# A helical minibinder against high-potential iron-sulfur protein

The starting design was a 77-residue minibinder with three helices and a long C-terminal loop. It lay against the N-terminal helix of its target, high-potential iron-sulfur protein (possibly a single domain of it), and reached across to a neighboring helix and loop. Every structure here was predicted, and every binding outcome was inferred from those models rather than measured.

Target sequence: MKKLFENFRNFINEVKNLVCPPATQDLELNTKNRDAAVQAEHIQYGPLNVDEPGDYWQNIAQAWNTTEEAARKSLCGNCVAFDISPRMKECMPGETSDKDGELGYCWMHHFKCHSARSCRTWAKGGPINKDSKSEEWQSKSPFGKKDDLKEA

Starting binder sequence: MEELIAEMRRTRREIRKEYPNYKDRIKAYEELMERFVDEAESLAPEYPSEEDFDDALEKAFEKIFGPGSDDDDYYYQ

The predicted pose of the binder on its target:
């Protein structure tokens, strides 16, 4: 019982000291960053309609010089920069999942990405599902510095 | 105990939705903890000993509040 309340006090302190990336707290900023990632030739975040991707996967496969089948396996949901850690989920209010996947914070492009989408900067090694890894990424990011990201 | 854990995890998700500013959630989390403890104490007679109940209670806490406590088992290969 004493240990239980000590653990809860630690949880509360973590929430109090949480520094959330600005895009998780500001819908207009998130939309601006997402639209920039959609439009940037070197990023091409998408497909915007997961159920009707058009030629998105063909284009990504061509850019990576691989098969469409292989390209479809490289999703935001398994990207090294895709953050679904407990602390980051605490930063993202409201519904963070749907029938097709979930939202996570992308440390490369600084907006809430859908796990069923992809981009040209995808890299293996994710998702980030531990707070320690999330804090590591945040410490290296200009937008993720605790002092610069304090306000919610 | 498993039904209690599931209810507490669902309530935690609802708290995040109701209070978009995470600093406003502190009181709601404190109330959730109080409710958890109160409801879990009603389950204590079902355990062989106080030690077994305390172990179950600590594990339940970790499932509700601990790192990696997301109850959506999204898993991308």
């Amino acid at each position: 019982m004493k240990k239980l309340f000590e653990n809860f006090r630690n949880f509360i302190n973590e929430v109090k000291n949480l520094v959330c990336p600005p895009a998780t707290q500001d819908l207009e900023l998130n939309t601006k960053n997402r639209d920039a990632a959609v439009q940037a030739e070197h990023i091409q975040y998408g497909p915007l309609n997961v159920d009707e991707p058009g030629d998105y996967w063909q284009n990504i496969a061509q850019a990576w010089n691989t098969t469409e089948e292989a390209a479809r396996k490289s999703l935001c949901g398994n990207c090294v920069a895709f953050d679904i850690s407990p602390r980051m989920k605490e930063c993202m209010p409201g519904e963070t999942s749907d029938k097709d996947g979930e939202l996570g914070y992308c440390w490369m492009h600084h907006f809430k990405c859908h796990s069923a989408r992809s981009c040209r900067t995808w890299a293996k090694g994710g998702p980030i599902n531990k707070d320690s890894k999330s804090e590591e990424w945040q410490s290296k990011s200009p937008f993720g510095k605790k002092d610069d990201l304090k306000e919610a | 105990m498993e039904e209690l854990i599931a209810e507490m995890r669902r309530t935690r998700r609802e708290i995040r939705k109701e209070y978009p500013n995470y600093k406003d959630r502190i009181k709601a989390y404190e109330e959730l903890m109080e409710r958890f403890v109160d409801e879990a104490e009603s389950l204590a007679p079902e355990y062989p000993s106080e030690e077994d109940f305390d172990d179950a209670l600590e594990k339940a806490f970790e499932k509700i509040f601990g790192p990696g406590s997301d109850d959506d088992d999204y898993y991308y290969q």

Binder residues Ile26, Tyr29 and Met33 on helix 2, Leu57 and Phe61 on helix 3, and Phe65 just beyond it covered a hydrophobic stripe formed by target Leu4, Phe5, Phe8, Phe11, Ile12 and Val15. Beside the stripe, binder Arg12 and Arg25 formed salt bridges with target Glu90.

Each round edited the incumbent, meaning the best design so far, and was compared with it. Residues below belong to the binder unless marked as the target's.

## Helix 2 and the loops

In round 1, Tyr22Asp/Tyr29Ala/Tyr76Gln ranked far worse. Tyr22 had rested on target Leu18 and Cys20, and Tyr76 on target Gly77, while Tyr29 had covered target Phe11 and Ile12 and hydrogen-bonded to target Glu90. The variant could not be placed reliably. Losing so much aromatic surface was a plausible cause, though no single edit could be blamed.

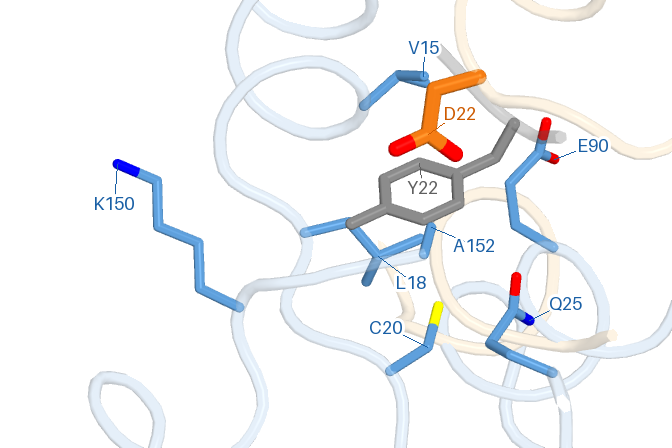
Tyr22Asp is overlaid on the earlier pose, with the old side chain gray, the new one orange and target residues including Leu18 and Cys20 blue. In every panel, a dashed line is a polar contact in that particular model; the discussion ignores those that don't recur across predictions.

Round 2, Arg25Met/Glu30Gln/Phe36Arg, greatly reduced predicted binding. Arg25 had held both the side chain and backbone of target Glu90, Glu30 had lain against target Phe8, and Phe36 had grazed target Leu4. No dependable pose emerged. Methionine cannot form the salt bridge, and the new arginine may have brought charge too near the stripe.

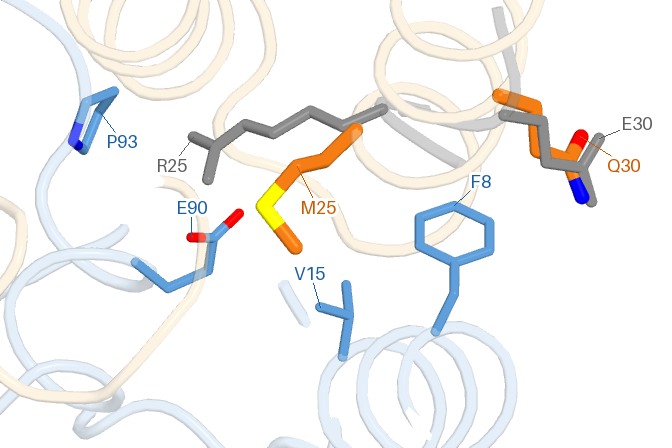
Arg25Met and Glu30Gln are overlaid on the earlier pose near target Phe8 and Glu90.

The calculation strongly disfavored Pro20Leu/Asn21Tyr/Phe65Asn in round 3. Pro20 and Asn21, in the loop before helix 2, had made little or no contact, whereas Phe65 had covered target Phe8 and Phe11. A small amide would probably suit those rings poorly, but the pose was uncertain and the other edits could also have mattered.

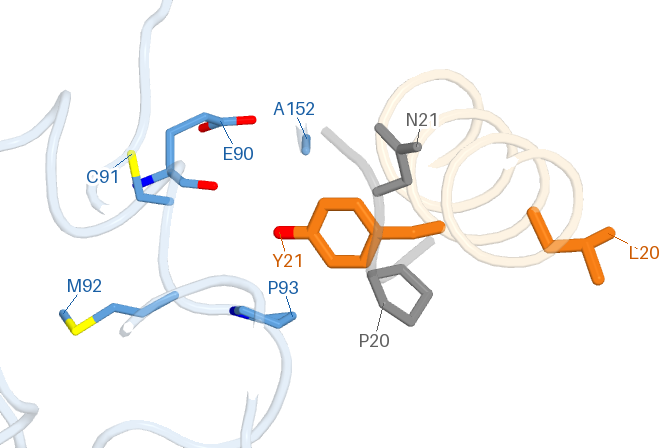
Pro20Leu and Asn21Tyr are overlaid on the earlier pose beside target Glu90 through Pro93.

In round 4, Arg12Ser/Tyr22Val left predicted binding essentially unchanged, and the starting design remained the incumbent. On helix 1, Ser12 gave up the contact with target Phe11 and the salt bridge to target Glu90. Val22 exchanged target Leu18 and Cys20 for target Val15, and its backbone hydrogen-bonded to target Gln25. Lys23 gained a salt bridge to target Glu151. Either the lost contacts mattered little or the new ones compensated.

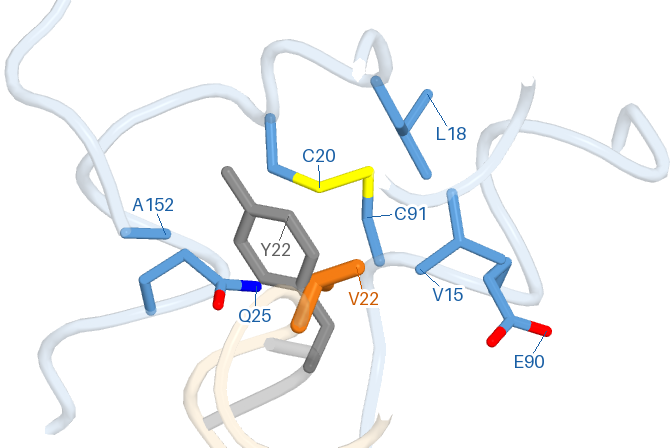
Tyr22Val is shown with target Val15, Leu18, Cys20 and Gln25.

## Helix 3 and the target's N-terminal helix

Glu58Asp/Phe61Lys/Asp72Gln ranked far worse in round 5. Phe61 had sat against target Leu4, Asn7 and Phe8, while Glu58 had only brushed the target and Asp72 had no lasting contact. A charged lysine in that largely nonpolar site was the likeliest problem, although there was no trustworthy pose to confirm it.

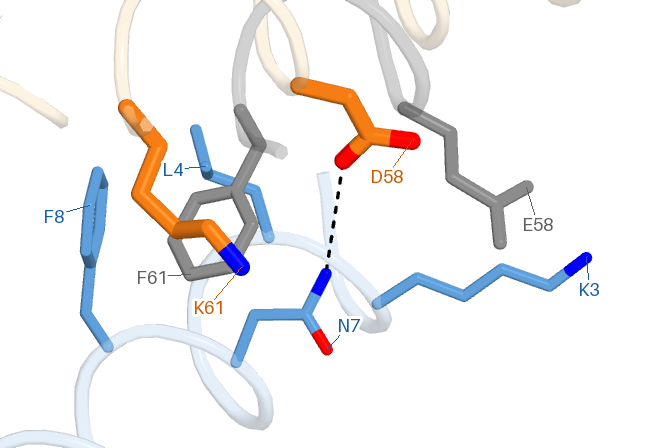
Phe61Lys and Glu58Asp are shown with target Lys3, Leu4, Asn7 and Phe8.

Predicted binding was also sharply reduced by Phe36Ile/Glu58Val/Phe65Arg in round 6. Phe36 and Glu58 had been marginal neighbors of target Leu4, so suspicion fell on the loss of the Phe65 ring from target Phe8 and Phe11. As in round 3, the binder's placement was unresolved and that edit was not tested alone.

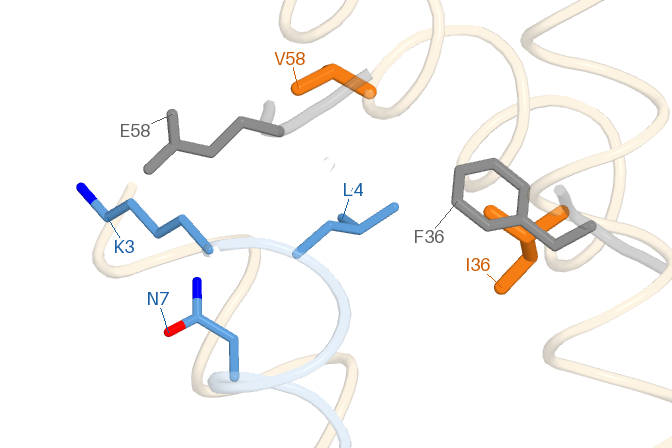
Glu58Val and Phe36Ile are overlaid on the earlier pose near target Lys3, Leu4 and Asn7.

Round 7, Phe61Ser/Glu62Ser, ranked worse. Ser61 still touched target Leu4 and formed a hydrogen bond to target Asn7, but no longer reached target Phe8. Position 62 stayed peripheral, and Lys17 lost its contact with target Gly94. The new hydrogen bond apparently did not make up for the missing ring.

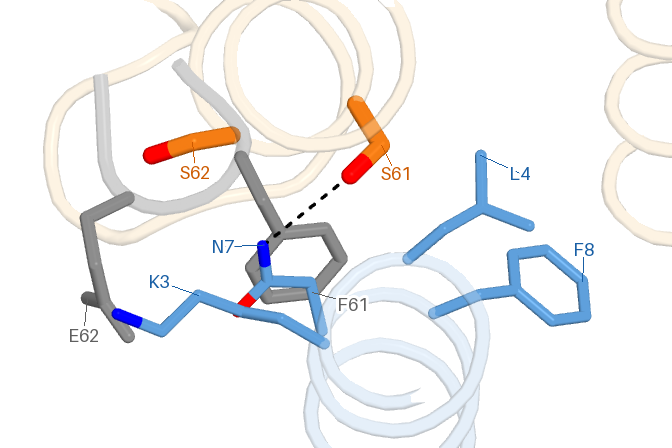
Phe61Ser and Glu62Ser are shown with target Leu4, Asn7 and Phe8.

## The stripe and the region around target Glu90

In round 8, Tyr29Arg/Val37Ile was computed to be highly unfavorable. Val37 had contacted target Phe5, and isoleucine was a conservative replacement. The more drastic edit put a charge where Tyr29 had covered target Phe11 and Ile12. No reliable pose was found, suggesting that any attraction to nearby target Glu90 could not replace hydrophobic packing.

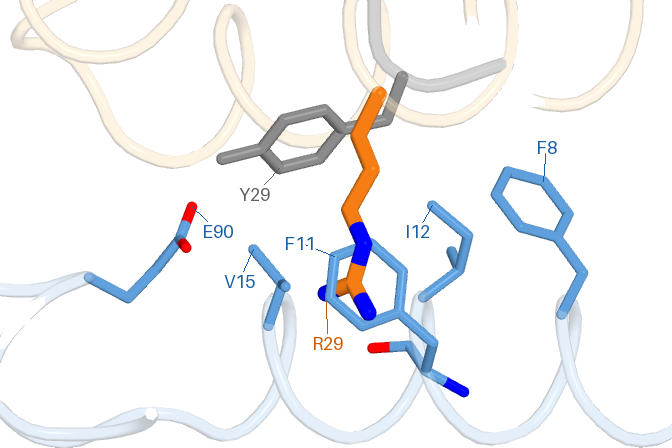
Tyr29Arg is overlaid on the earlier pose among target Phe11, Ile12 and Glu90.

Arg25Met/Tyr74Gln ranked far worse in round 9. Tyr74, in the C-terminal loop, had leaned on target Ser97 and Glu102, and Arg25 had gripped target Glu90. Both variants carrying Arg25Met lacked a convincing pose, which implicated that grip without isolating it.

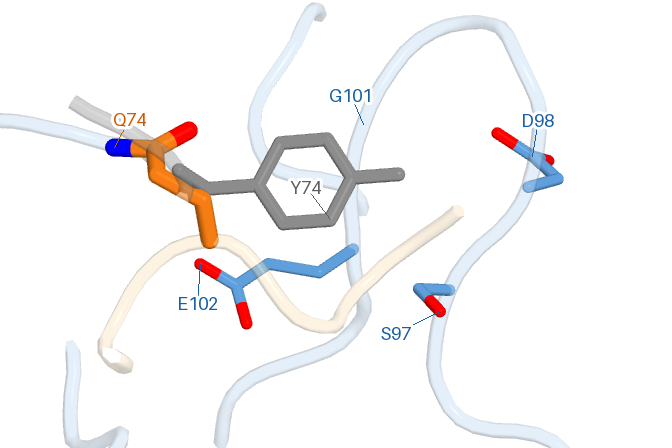
Tyr74Gln is overlaid on the earlier pose near target Ser97 and Glu102.

In round 10, Met33Phe/Pro67Leu ranked far better and became the incumbent. Phe33 kept methionine's partners, target Leu4, Phe5 and Phe8, but offered them a broad aromatic face. Pro67 had only skimmed target Pro86, whereas Leu67 settled against target Phe11, Glu14, Pro86 and Glu90, spanning the stripe and the neighboring helix. Arg16 also gained hydrogen bonds to the backbone of target Met92 and Gly94. Fuller packing probably explained the gain, but the credit could not be divided between the edits.

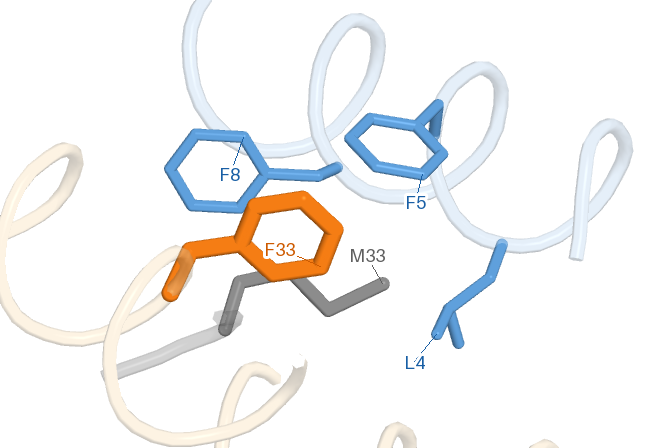
Met33Phe is shown with target Leu4, Phe5 and Phe8.

Against this new incumbent, Arg16Lys/Asn21Glu was strongly disfavored in round 11. Asn21 had made only glancing contact with target Gln25, while Arg16 had bonded to the backbone of target Met92 and Gly94. Lysine keeps the charge but lacks arginine's planar array of hydrogen-bond donors. That difference or the added negative charge may have been responsible; the pose was too uncertain to tell.

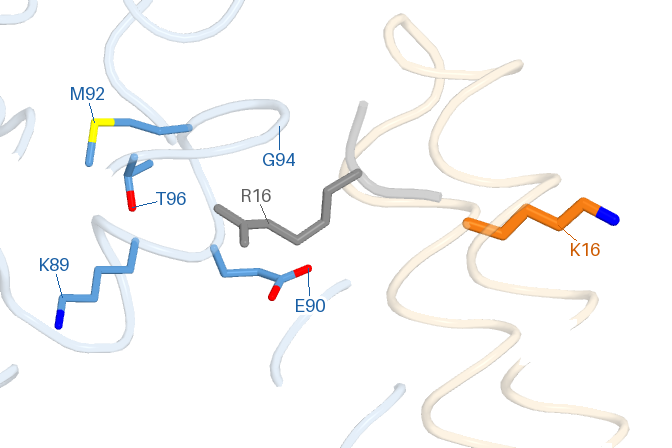
Arg16Lys is overlaid on the earlier pose beside target Glu90, Met92 and Gly94.

Round 12, Ile26Met/Asp54Pro/Leu67Val, greatly reduced predicted binding. Met26 retained the contacts with target Ile12, Val15 and Lys16. The shorter Val67 lost target Phe11 and Glu90 and scarcely reached target Glu14 and Pro86, and the Arg16 side chain lost its bonds to the target backbone. Position 54 had hardly touched the target, but a proline there may also have disturbed helix 3.

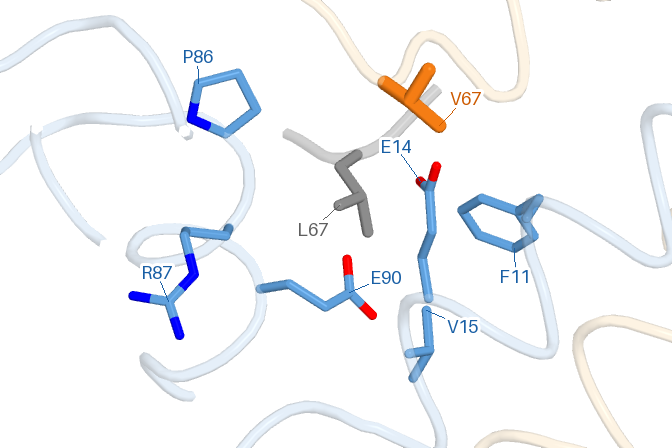
Leu67Val is shown with target Phe11, Glu14, Pro86 and Glu90.

## The start of helix 2 and the C-terminal loop

Tyr22Pro/Glu39Lys/Asp71Ser improved predicted binding in round 13, and all three edits were carried forward. Pro22 still lay against target Leu18 and Cys20 but lost tyrosine's hydrogen bond to the target backbone. Proline often suits the first turn of a helix and may have steadied it. Asp71 had formed a salt bridge with target Lys89 while sitting near the like-charged target Glu102. Neutral Ser71 gave up both and made a backbone hydrogen bond to target Ser97. Position 39 had no steady contact before or after, and Lys23 newly touched target Lys16.

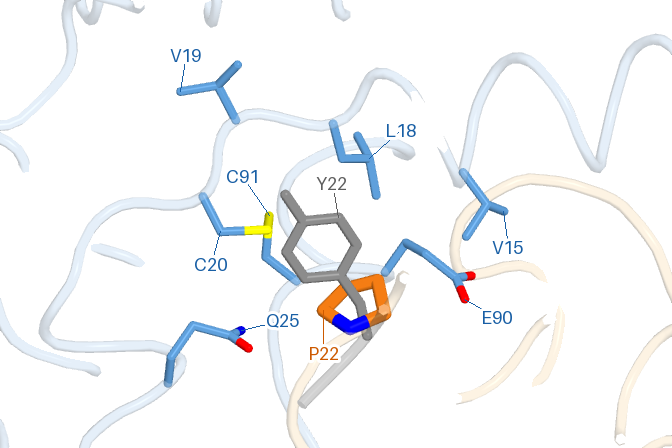
Tyr22Pro is shown with target Val15, Leu18, Cys20 and Gln25.

In round 14, Thr11Asp/Asn21Ser/Glu58Asn ranked about the same and was not kept. Position 11 stayed out of contact, position 58 stayed marginal, and Ser21 lost a backbone hydrogen bond to target Gln25. The bond from Ser71 to target Ser97 also disappeared as Tyr74 met that residue. These peripheral hydrogen bonds seemed dispensable.

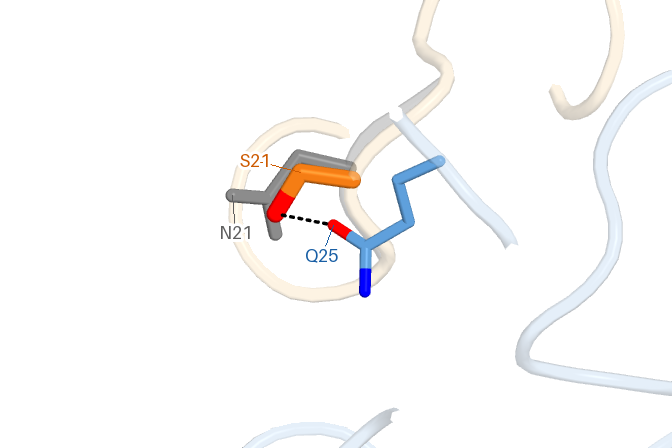
Asn21Ser is shown beside target Gln25.

The calculation disfavored Arg12His/Leu67Tyr/Tyr74Arg in round 15. His12 lost target Phe11 and Glu90, Tyr67 kept none of leucine's packing, and Gly68 lost a backbone hydrogen bond to target Glu90. Position 74 had no stable contact in either design. Since replacing Arg12 had been tolerated in round 4, the likelier cause was a tyrosine too bulky or polar for the site of Leu67.

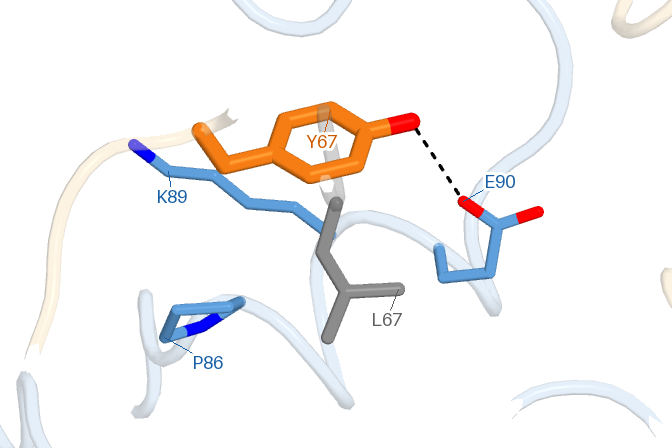
Leu67Tyr is shown near target Pro86, Lys89 and Glu90, with the old binder laid onto the new pose.

## The stripe and its margins

Predicted binding was about unchanged by Phe36Met/Phe61His in round 16, so the incumbent stayed. Met36 made fuller contact with target Leu4. His61 preserved the packing against target Leu4, Asn7 and Phe8 and added a hydrogen bond to the backbone of target Phe8. Set beside the lysine and serine variants, this suggested that position 61 called for a flat ring and could accept some polarity.

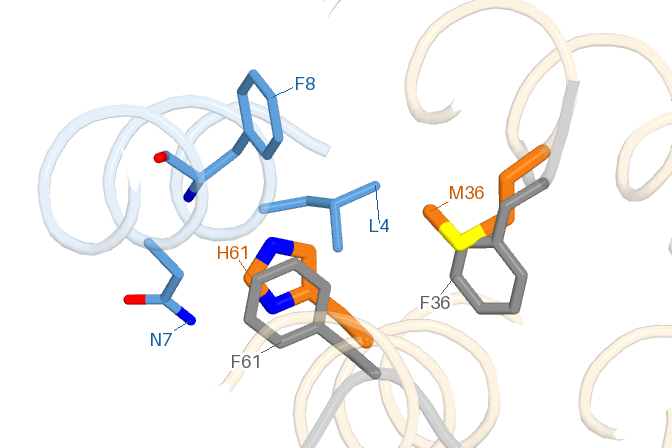
Phe61His and Phe36Met are shown with target Leu4, Asn7 and Phe8.

Round 17, Arg12Asn/Tyr29Leu, ranked about level with the incumbent and was not adopted. Leu29 still covered target Phe11 and Ile12 without tyrosine's hydrogen bond to target Glu90, so hydrophobic bulk appeared to be what alanine and arginine had lacked. Asn12 lost the salt bridge to target Glu90, but Arg16 formed one in place of its bonds to target Met92 and Gly94, which may have compensated.

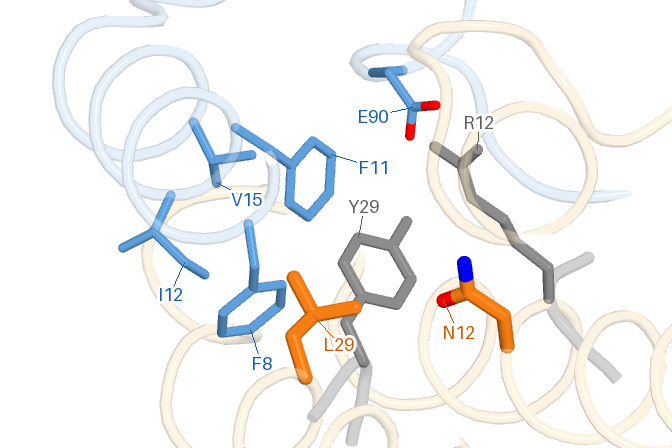
Tyr29Leu and Arg12Asn are shown with target Phe11, Ile12 and Glu90.

In round 18, Pro22Tyr/Ser71Asp ranked worse. Tyr22 recovered its wider packing and its hydrogen bonds to target Leu18 and Gln25. Asp71 again paired with target Lys89 close to target Glu102, and Lys23 lost target Lys16. Because Lys39 remained, this reversal tied the gain of round 13 to Pro22, Ser71 or both. It also showed that a richer set of contacts need not rank better.

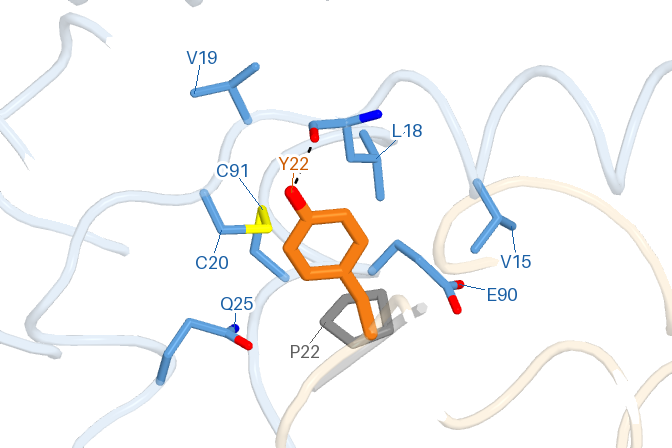
Pro22Tyr is shown with target Val15, Leu18, Cys20 and Gln25.

## The whole interface

The best design overall was the incumbent from round 13. It carried Tyr22Pro/Met33Phe/Glu39Lys/Pro67Leu/Asp71Ser, ranked far better than the start and had a confidently predicted interface.

Final binder sequence: MEELIAEMRRTRREIRKEYPNPKDRIKAYEELFERFVDKAESLAPEYPSEEDFDDALEKAFEKIFGLGSDSDDYYYQ

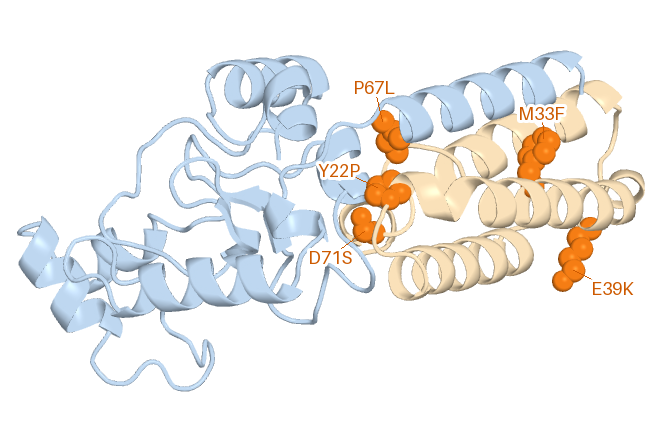
The final complex is shown with the target pale blue, the binder pale orange and the side chains that differ from the start as orange spheres.

The predictions favored continuous hydrophobic cover of the target's N-terminal helix. In the best design this came from Ile26, Tyr29, Phe33, Leu57, Phe61 and Phe65, with Leu67 reaching from target Phe11 across to target Pro86. Phe33 and Leu67 together brought the largest gain. Leucine was tolerated at position 29, as was a histidine ring at 61.

Beside the stripe, the predictions favored Arg25 against target Glu90 and Arg16 by the adjoining target loop, while Arg12 appeared replaceable. At the margins, they preferred Pro22 combined with a small, neutral Ser71.

Disfavored variants carried small or charged residues at 29 or 61, polar or charged ones at 65, valine or tyrosine at 67, methionine at 25, or lysine at 16. Each of these came with other edits, so they were the likeliest choices to avoid rather than isolated causes.